# Designing a minibinder against a halobacterial UspA protein

An isoleucine flanked by valines gives one helix of this target a greasy stripe amid acidic side chains. The target is a nucleotide-binding universal stress protein of the UspA family from Halobacteria, or possibly one domain of it. Every structure and binding effect described here is a computational prediction, not a measurement.

Target sequence: MDRPLVVTDPSDRAPELIQEAGELAADADVPLHVLTVVSDEEFQNDAEVIDSIADVEGGSYNTTAEEYAESVANSAITDLLSNLDIETEAIGRAVEGDSERADTILSVAEDNDCDYIFLVGQRRRPTGKAVFGDTAQRVILNSDQYVVTLTE

Starting binder, 89 residues: MSEEDRKALERVIEFGRKYSKDYKKLVKQAEKYRKDYEYLAKKSKNKNIRIGSAALLILLDAGEKKGMYKSPLFKKLFRKYLKRLEEVL

Predicted structure:
């Protein structure tokens, strides 16, 4: 393991995955890349709340979707990885829709010469069956990297 | 600060602390405290209490109605404004 990349996710088990990726990176004495990908819809939902709060404080925000995504990655580093002695890099990316997430993850991994990709890959349905999300399936099928997934 | 202001402030701080590890439950329970947040946001003579209470009310509404309680940003902003209220006491 030389250049691991972990992808943030709002799922309940994403913190556990991010912590595991950090522990493995610390054991290997290598830096960890932390990627957040946001869609236009996700950004607009949060931006409306941010703007409402800025109005309360009498200020304004001029934040791009990528800057917002990077701030989310930085928050994950601070909240989950601050107890580890590792080097980290926060990366933010914006996409128009969910269909572009996998290609964006793969492009970031390639651009940073990553050898491992950590992402939440499976969800349990009410029936108890685990299924891959669309993004995870496409990353696994199109990746030249080792892919590490966690079942929810 | 008036006794009413202090009691309302203590209630919303205790509420925020009680559910600080379970934001899904936090947003589901927030309606019980809406009047306290509204009172503090509108009537408190302390600017930090007014701003913090208004921001927390916006966050709790977004957390429930838009599912924002799942967002790392929700957690960060909630902690920020809860701390802002705590620092008044």
């Amino acid at each position: 393991m030389d250049r691991p990349l972990v992808v943030t996710d709002p799922s309940d088990r994403a913190p556990e995955l991010i912590q595991e990726a950090g522990e493995l990176a610390a054991d290997a004495d290598v830096p960890l890349h932390v990627l957040t990908v946001v869609s236009d819809e996700e950004f607009q939902n949060d931006a409306e709340v941010i703007d409402s709060i800025a109005d309360v404080e009498g200020g304004s925000y001029n934040t791009t979707a990528e800057e917002y995504a990077e701030s989310v990655a930085n928050s994950a580093i601070t909240d989950l990885l601050s107890n580890l002695d590792i080097e980290t890099e926060a990366i933010g990316r914006a996409v128009e829709g969910d269909s572009e997430r996998a290609d964006t993850i793969l492009s970031v991994a390639e651009d940073n010469d990553c050898d491992y990709i950590f992402l939440v890959g499976q969800r349990r349905r009410p029936t108890g069956k685990a299924v891959f999300g669309d993004t995870a399936q496409r990353v696994i099928l199109n990746s030249d990297q080792y892919v590490v997934t966690l079942t929810e | 600060m008036s006794e009413e202001d202090r009691k309302a402030l203590e209630r919303v701080i205790e509420f925020g602390r009680k559910y600080s590890k379970d934001y899904k439950k936090l947003v589901k329970q927030a309606e019980k405290y809406r009047k306290d947040y509204e009172y503090l946001a509108k009537k408190s003579k302390n600017k930090n209490i007014r701003i913090g209470s208004a921001a927390l009310l916006i966050l709790l509404d977004a957390g429930e109605k838009k599912g924002m309680y799942k967002s790392p940003l929700f957690k960060k902003l909630f902690r920020k404004y809860l701390k802002r209220l705590e620092e008044v006491l």

That isoleucine is the target's Ile53. The starting binder, the first running best, lays its third helix along this residue and the neighboring Val49 and Val56. A loop and the fourth helix reach the target's Tyr68, Val72 and Glu57.

## Design 1: I58W/M68W

I58W/M68W is expected to hurt. In the starting design, binder Ile58 rests on the target's Ser52 and Ile53, and binder Met68 on Val49. The variant has no reliable pose, perhaps because the bulky rings crowd this stripe.

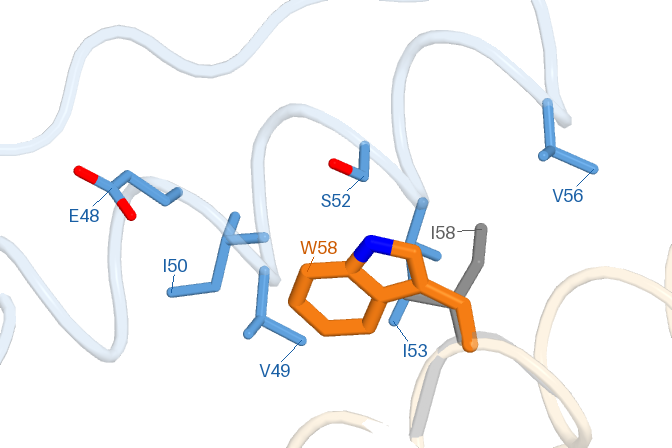
I58W overlaid on the earlier pose near target Ser52, Ile53 and Val56, with the old side chain gray, the new one orange and target residues blue. Dashes in these pictures mark polar contacts in a single prediction; some don't hold up in repeat predictions, and the text doesn't count them.

## Design 2: P72R/R79K/Y81F

P72R/R79K/Y81F gives a poorer predicted binder. Binder Pro72 sits against the target's Val72, while binder Arg79 only grazes Asp79. Binder Tyr81 lies on target Ile53 and hydrogen-bonds to Glu57, a bond phenylalanine cannot make. That loss may matter, but the variant's placement is uncertain.

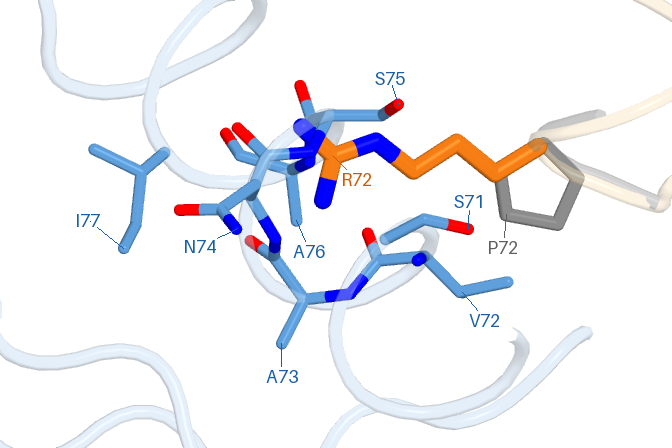
P72R overlaid on the earlier pose beside target Val72, Ser75 and Ala76.

## Design 3: L59P/Y81E

The pair L59P/Y81E is expected to hurt. Both original side chains cover the target's Ile53. No dependable pose emerges, but proline could disrupt the binder's third helix, and glutamate would bring a negative charge toward target Glu57.

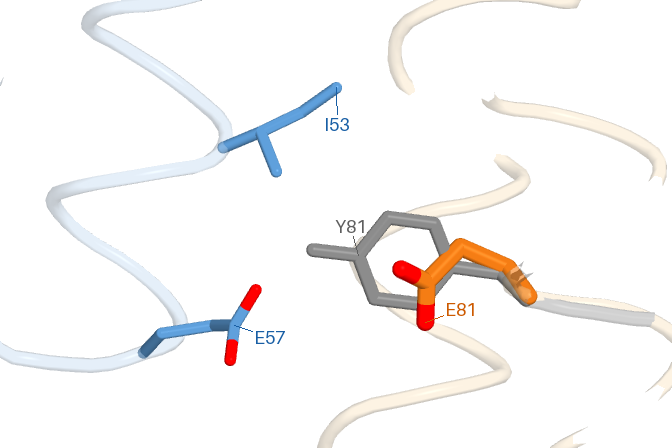
Y81E overlaid on the earlier pose beside target Ile53 and Glu57.

## Design 4: I58H/K66Q/K80M

With I58H/K66Q/K80M, the design is a poorer predicted binder. Histidine makes binder position 58 more polar, glutamine forfeits Lys66's salt bridge to target Glu48, and methionine removes a charge at the fringe of target Glu57. Without a trustworthy pose, these possible costs remain inferences.

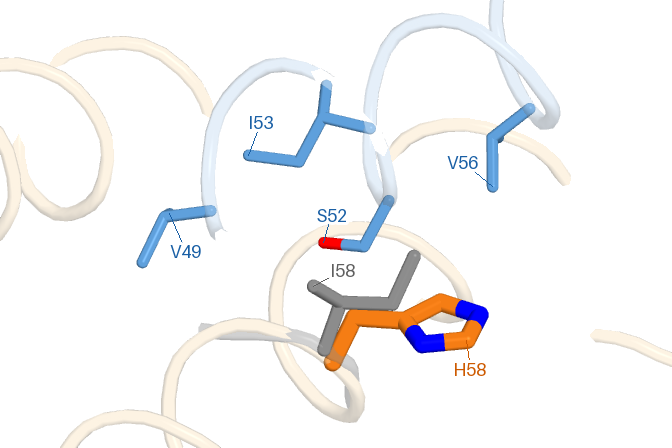
I58H near target Val49, Ser52, Ile53 and Val56.

## Design 5: I58S/L77R/R79Q

I58S/L77R/R79Q is expected to hurt. Binder Leu77 and Arg79 only brush target Ile53 and Asp79, respectively, so Ile58 holds the clearest contact at stake. Serine probably covers the target's Ile53 less well, though the variant cannot be placed reliably.

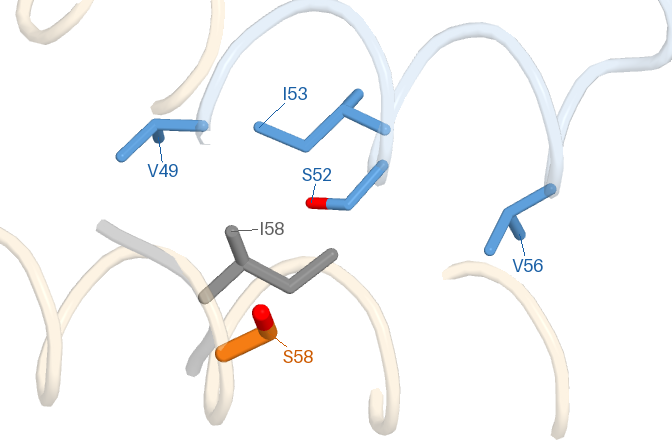
I58S near target Ser52, Ile53 and Val56.

## Design 6: I58K/K76R/Y81L

A poorer predicted binder results from I58K/K76R/Y81L, and its pose is unresolved. Binder Lys76 hardly reaches target Ser75. The other replacements put a charge by the target's Ile53 and remove the hydroxyl that bonds to Glu57. Large, small and charged alternatives to binder Ile58 all fare badly, though none is tested alone.

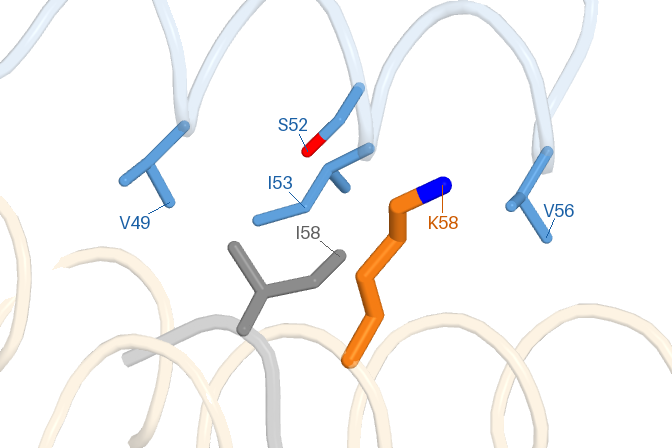
I58K near target Val49, Ser52, Ile53 and Val56.

## Design 7: P72Y/L73V

P72Y/L73V is expected to help, and becomes the running best. Where proline meets only the target's Val72, binder Tyr72 also spreads over Ser75, Ala76 and Asp79, hydrogen-bonding to Asp79 and the Ser75 backbone. Binder Val73 keeps leucine's contacts with target Ile50 and Tyr68. The tyrosine's wider reach is a plausible explanation, although valine may contribute.

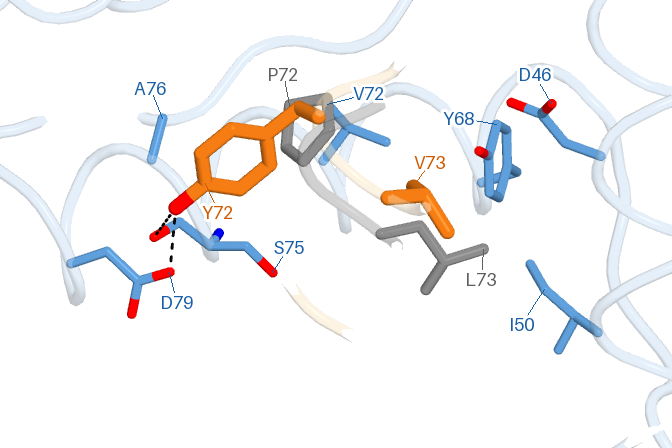
P72Y and L73V among target Ile50, Tyr68, Val72, Ser75, Ala76 and Asp79.

## Design 8: A55W/Y72N

A55W/Y72N makes a far poorer predicted binder, with no credible pose. Binder Ala55 lies against target Ile53, where tryptophan may not fit. Asparagine can hydrogen-bond, but lacks the broad ring that binder Tyr72 lays over the target's Ser75 and Ala76.

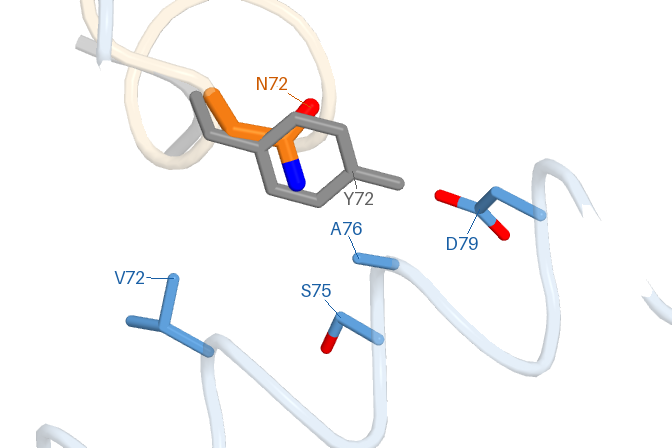
Y72N overlaid on the earlier pose beside target Val72, Ser75, Ala76 and Asp79.

## Design 9: L59M/K70R/Y72R/K80E

L59M/K70R/Y72R/K80E is expected to hurt badly. It alters binder Leu59 on target Ile53 and binder Lys70 on Pro10, removes the Tyr72 ring, and reverses a charge near target Glu57. The pose is uncertain; lost aromatic packing and charge repulsion are both possible causes.

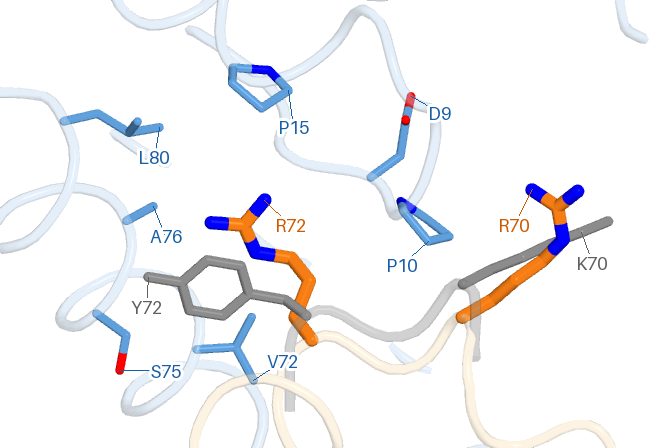
Y72R and K70R near target Pro10, Pro15, Ser75 and Ala76.

## Design 10: Y69V/V73Y/K75D/R84M

Y69V/V73Y/K75D/R84M is a better predicted binder and takes over as the running best. Binder Tyr73 adds target Ser71 to the Ile50 and Tyr68 contacts, and binder Val69 skims Asp46, where tyrosine had no steady partner. Elsewhere, binder Lys24 gains a salt bridge to target Asp12, and binder Ser71 engages target Tyr68 and Val72.

These gains apparently outweigh the losses: binder Lys75's hydrogen bond to the target's Pro10 backbone, binder Arg84's salt bridge to Glu57, and packing by binder Ala55 and Met68.

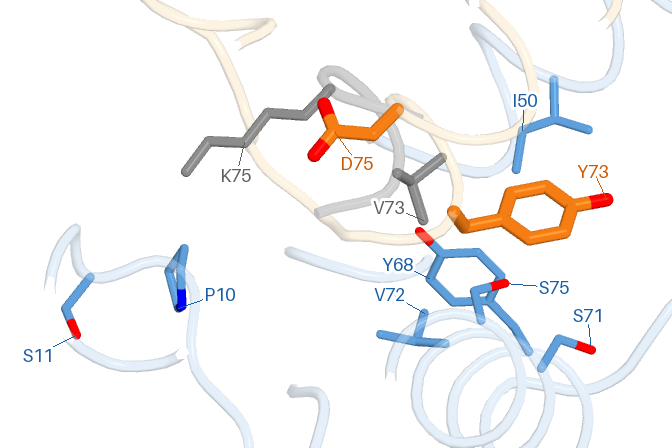
V73Y and K75D near target Pro10, Ile50, Tyr68 and Ser71.

## Design 11: A54Y/A55L/F74I/K76Y

A54Y/A55L/F74I/K76Y is expected to hurt considerably and yields no reliable pose. Binder Ala54 sits on target Val56, and binder Phe74 spans Asp46, Val49 and Ile50, while binder Ala55 and Lys76 make only glancing contact. Enlarging the alanines may crowd the helices, and isoleucine may cover less than the ring does.

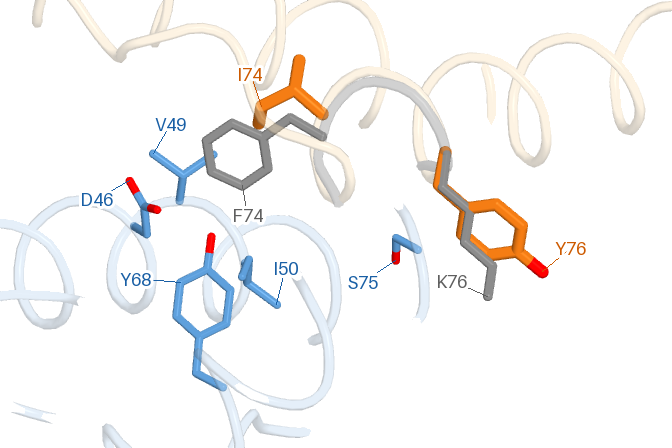
K76Y and F74I overlaid on the earlier pose near target Asp46, Val49, Ile50 and Ser75.

## Design 12: Y73R/F74M

Y73R/F74M produces a poorer predicted binder. Binder Arg73 keeps target Tyr68 but loses Ile50 and Ser71, while binder Met74 retains phenylalanine's partners. Binder Ala55 regains target Ile53, and binder Ser71 leaves Val72. A charge may suit this nonpolar patch poorly, or methionine may fill it less well.

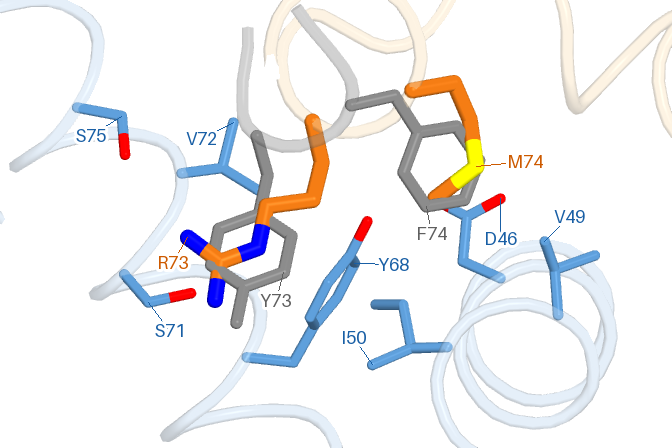
Y73R and F74M near target Val49, Ile50, Tyr68 and Ser71.

## Design 13: A54V/L59A

Together, A54V/L59A are expected to hurt sharply. Valine adds a branch where binder Ala54 meets target Val56, and alanine withdraws most of binder Leu59's bulk from Ile53. The variant has no convincing pose, which suggests that side-chain size matters here even when the chemistry stays nonpolar.

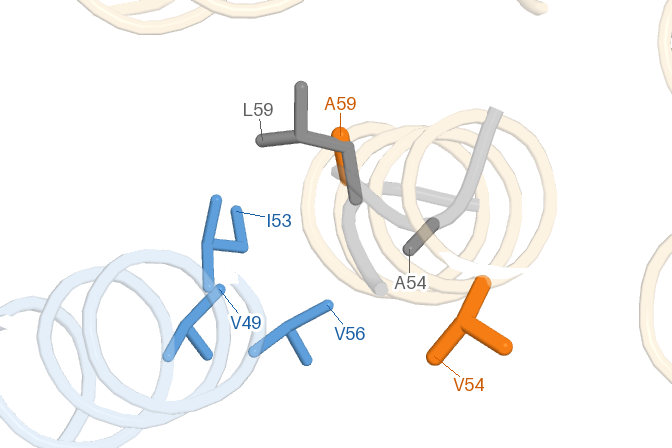
A54V and L59A beside target Val49, Ile53 and Val56.

## Design 14: F74L/K76F/K80N

F74L/K76F/K80N is a much poorer predicted binder. Binder Leu74 keeps phenylalanine's partners, and binder Phe76 adds packing on target Ser75 and Asp79. However, Asn80 loses the salt bridge that binder Lys80 makes to target Glu57 in the running best, a loss that may count for more with Arg84 already gone. Binder Tyr72 also leaves target Pro15. The contacts do not fully explain so large a drop.

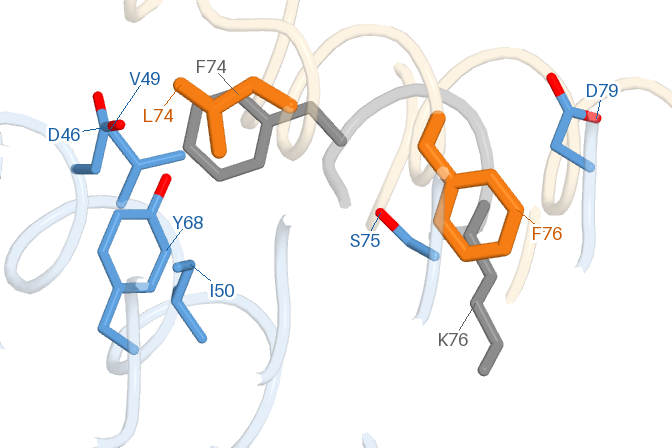
F74L and K76F near target Val49, Ile50, Ser75 and Asp79.

## Design 15: Y73V/K76Q/M84R

Y73V/K76Q/M84R is expected to help and is the new running best. Binder Gln76 turns lysine's faint contact into packing and hydrogen bonds with target Ser75 and Asp79, and the restored Arg84 again pairs with Glu57. Binder Val73 touches target Tyr68 and Val72, giving up Ile50 and Ser71.

The binder's loop shifts too: Gly67 hydrogen-bonds to target Asn45 and Met68 settles on Asp46 and Val49, while Lys70 and Ser71 lose contacts. The new polar pairings probably contribute, but no replacement is isolated.

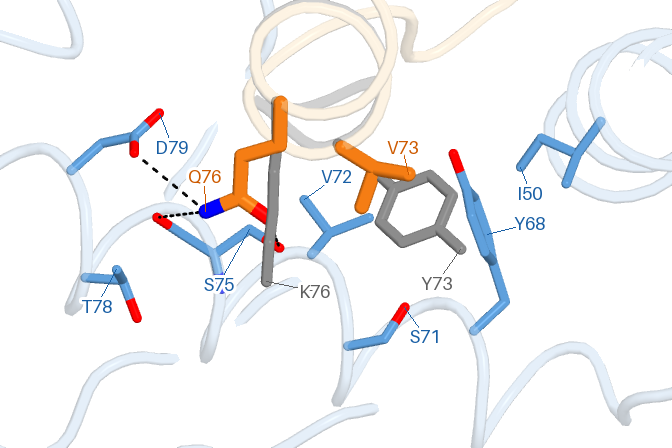
Y73V and K76Q near target Tyr68, Val72, Ser75 and Asp79.

## Design 16: L59V/Y72S/F74V

L59V/Y72S/F74V leaves a far poorer predicted binder that cannot be placed with confidence. It shrinks binder Leu59 on target Ile53, binder Tyr72 on Ser75, Ala76 and Leu80, and binder Phe74 on Asp46, Val49 and Ile50. Lost nonpolar coverage is the likely cost.

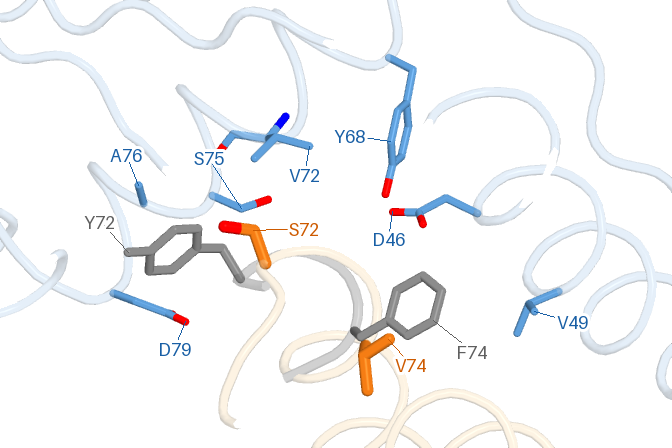
Y72S and F74V overlaid on the earlier pose near target Asp46, Val49, Ser75 and Ala76.

## The resulting binder

Design 15 is the best overall, a far better predicted binder than the start, with a confidently modelled interface. It carries Y69V/P72Y/L73V/K75D/K76Q.

Final sequence: MSEEDRKALERVIEFGRKYSKDYKKLVKQAEKYRKDYEYLAKKSKNKNIRIGSAALLILLDAGEKKGMVKSYVFDQLFRKYLKRLEEVL

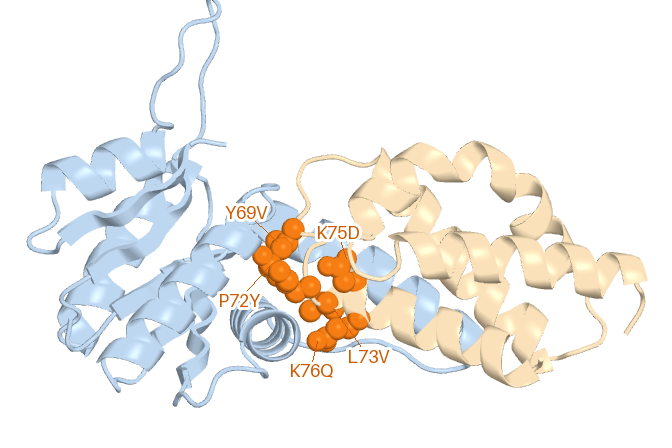
The final complex, with the target pale blue, the binder pale orange and side chains that differ from the start as orange spheres.

## What this target wants

The predictions favor closely fitted nonpolar side chains along the target's Val49, Ile53 and Val56: binder Ile51, Ala54, Ile58, Leu59 and Ala62. They also favor aromatic rings at binder positions 72, over target Ser75, Ala76 and Leu80, and 74, over Val49 and Ile50. Binder position 73 accepts valine or tyrosine against target Tyr68.

Around this core, the favored design answers the target's acids with hydrogen-bond donors and positive charges. Binder Tyr81 and Arg84 meet Glu57, binder Gln76 and Arg79 meet Asp79, and binder Lys24 meets Asp12. The backbone of binder residues 67, 69 and 70 bonds to target Asn45 and Asp46. Binder Asp75 lies near the like-charged target Asp79, so its presence is no proof of benefit.

The predictions argue against enlarging binder Ala54 or Ala55, shrinking Leu59, replacing Ile58, removing the rings at 72 and 74, or placing acids near target Glu57. Because every design combines replacements, these preferences are inferred from patterns across designs.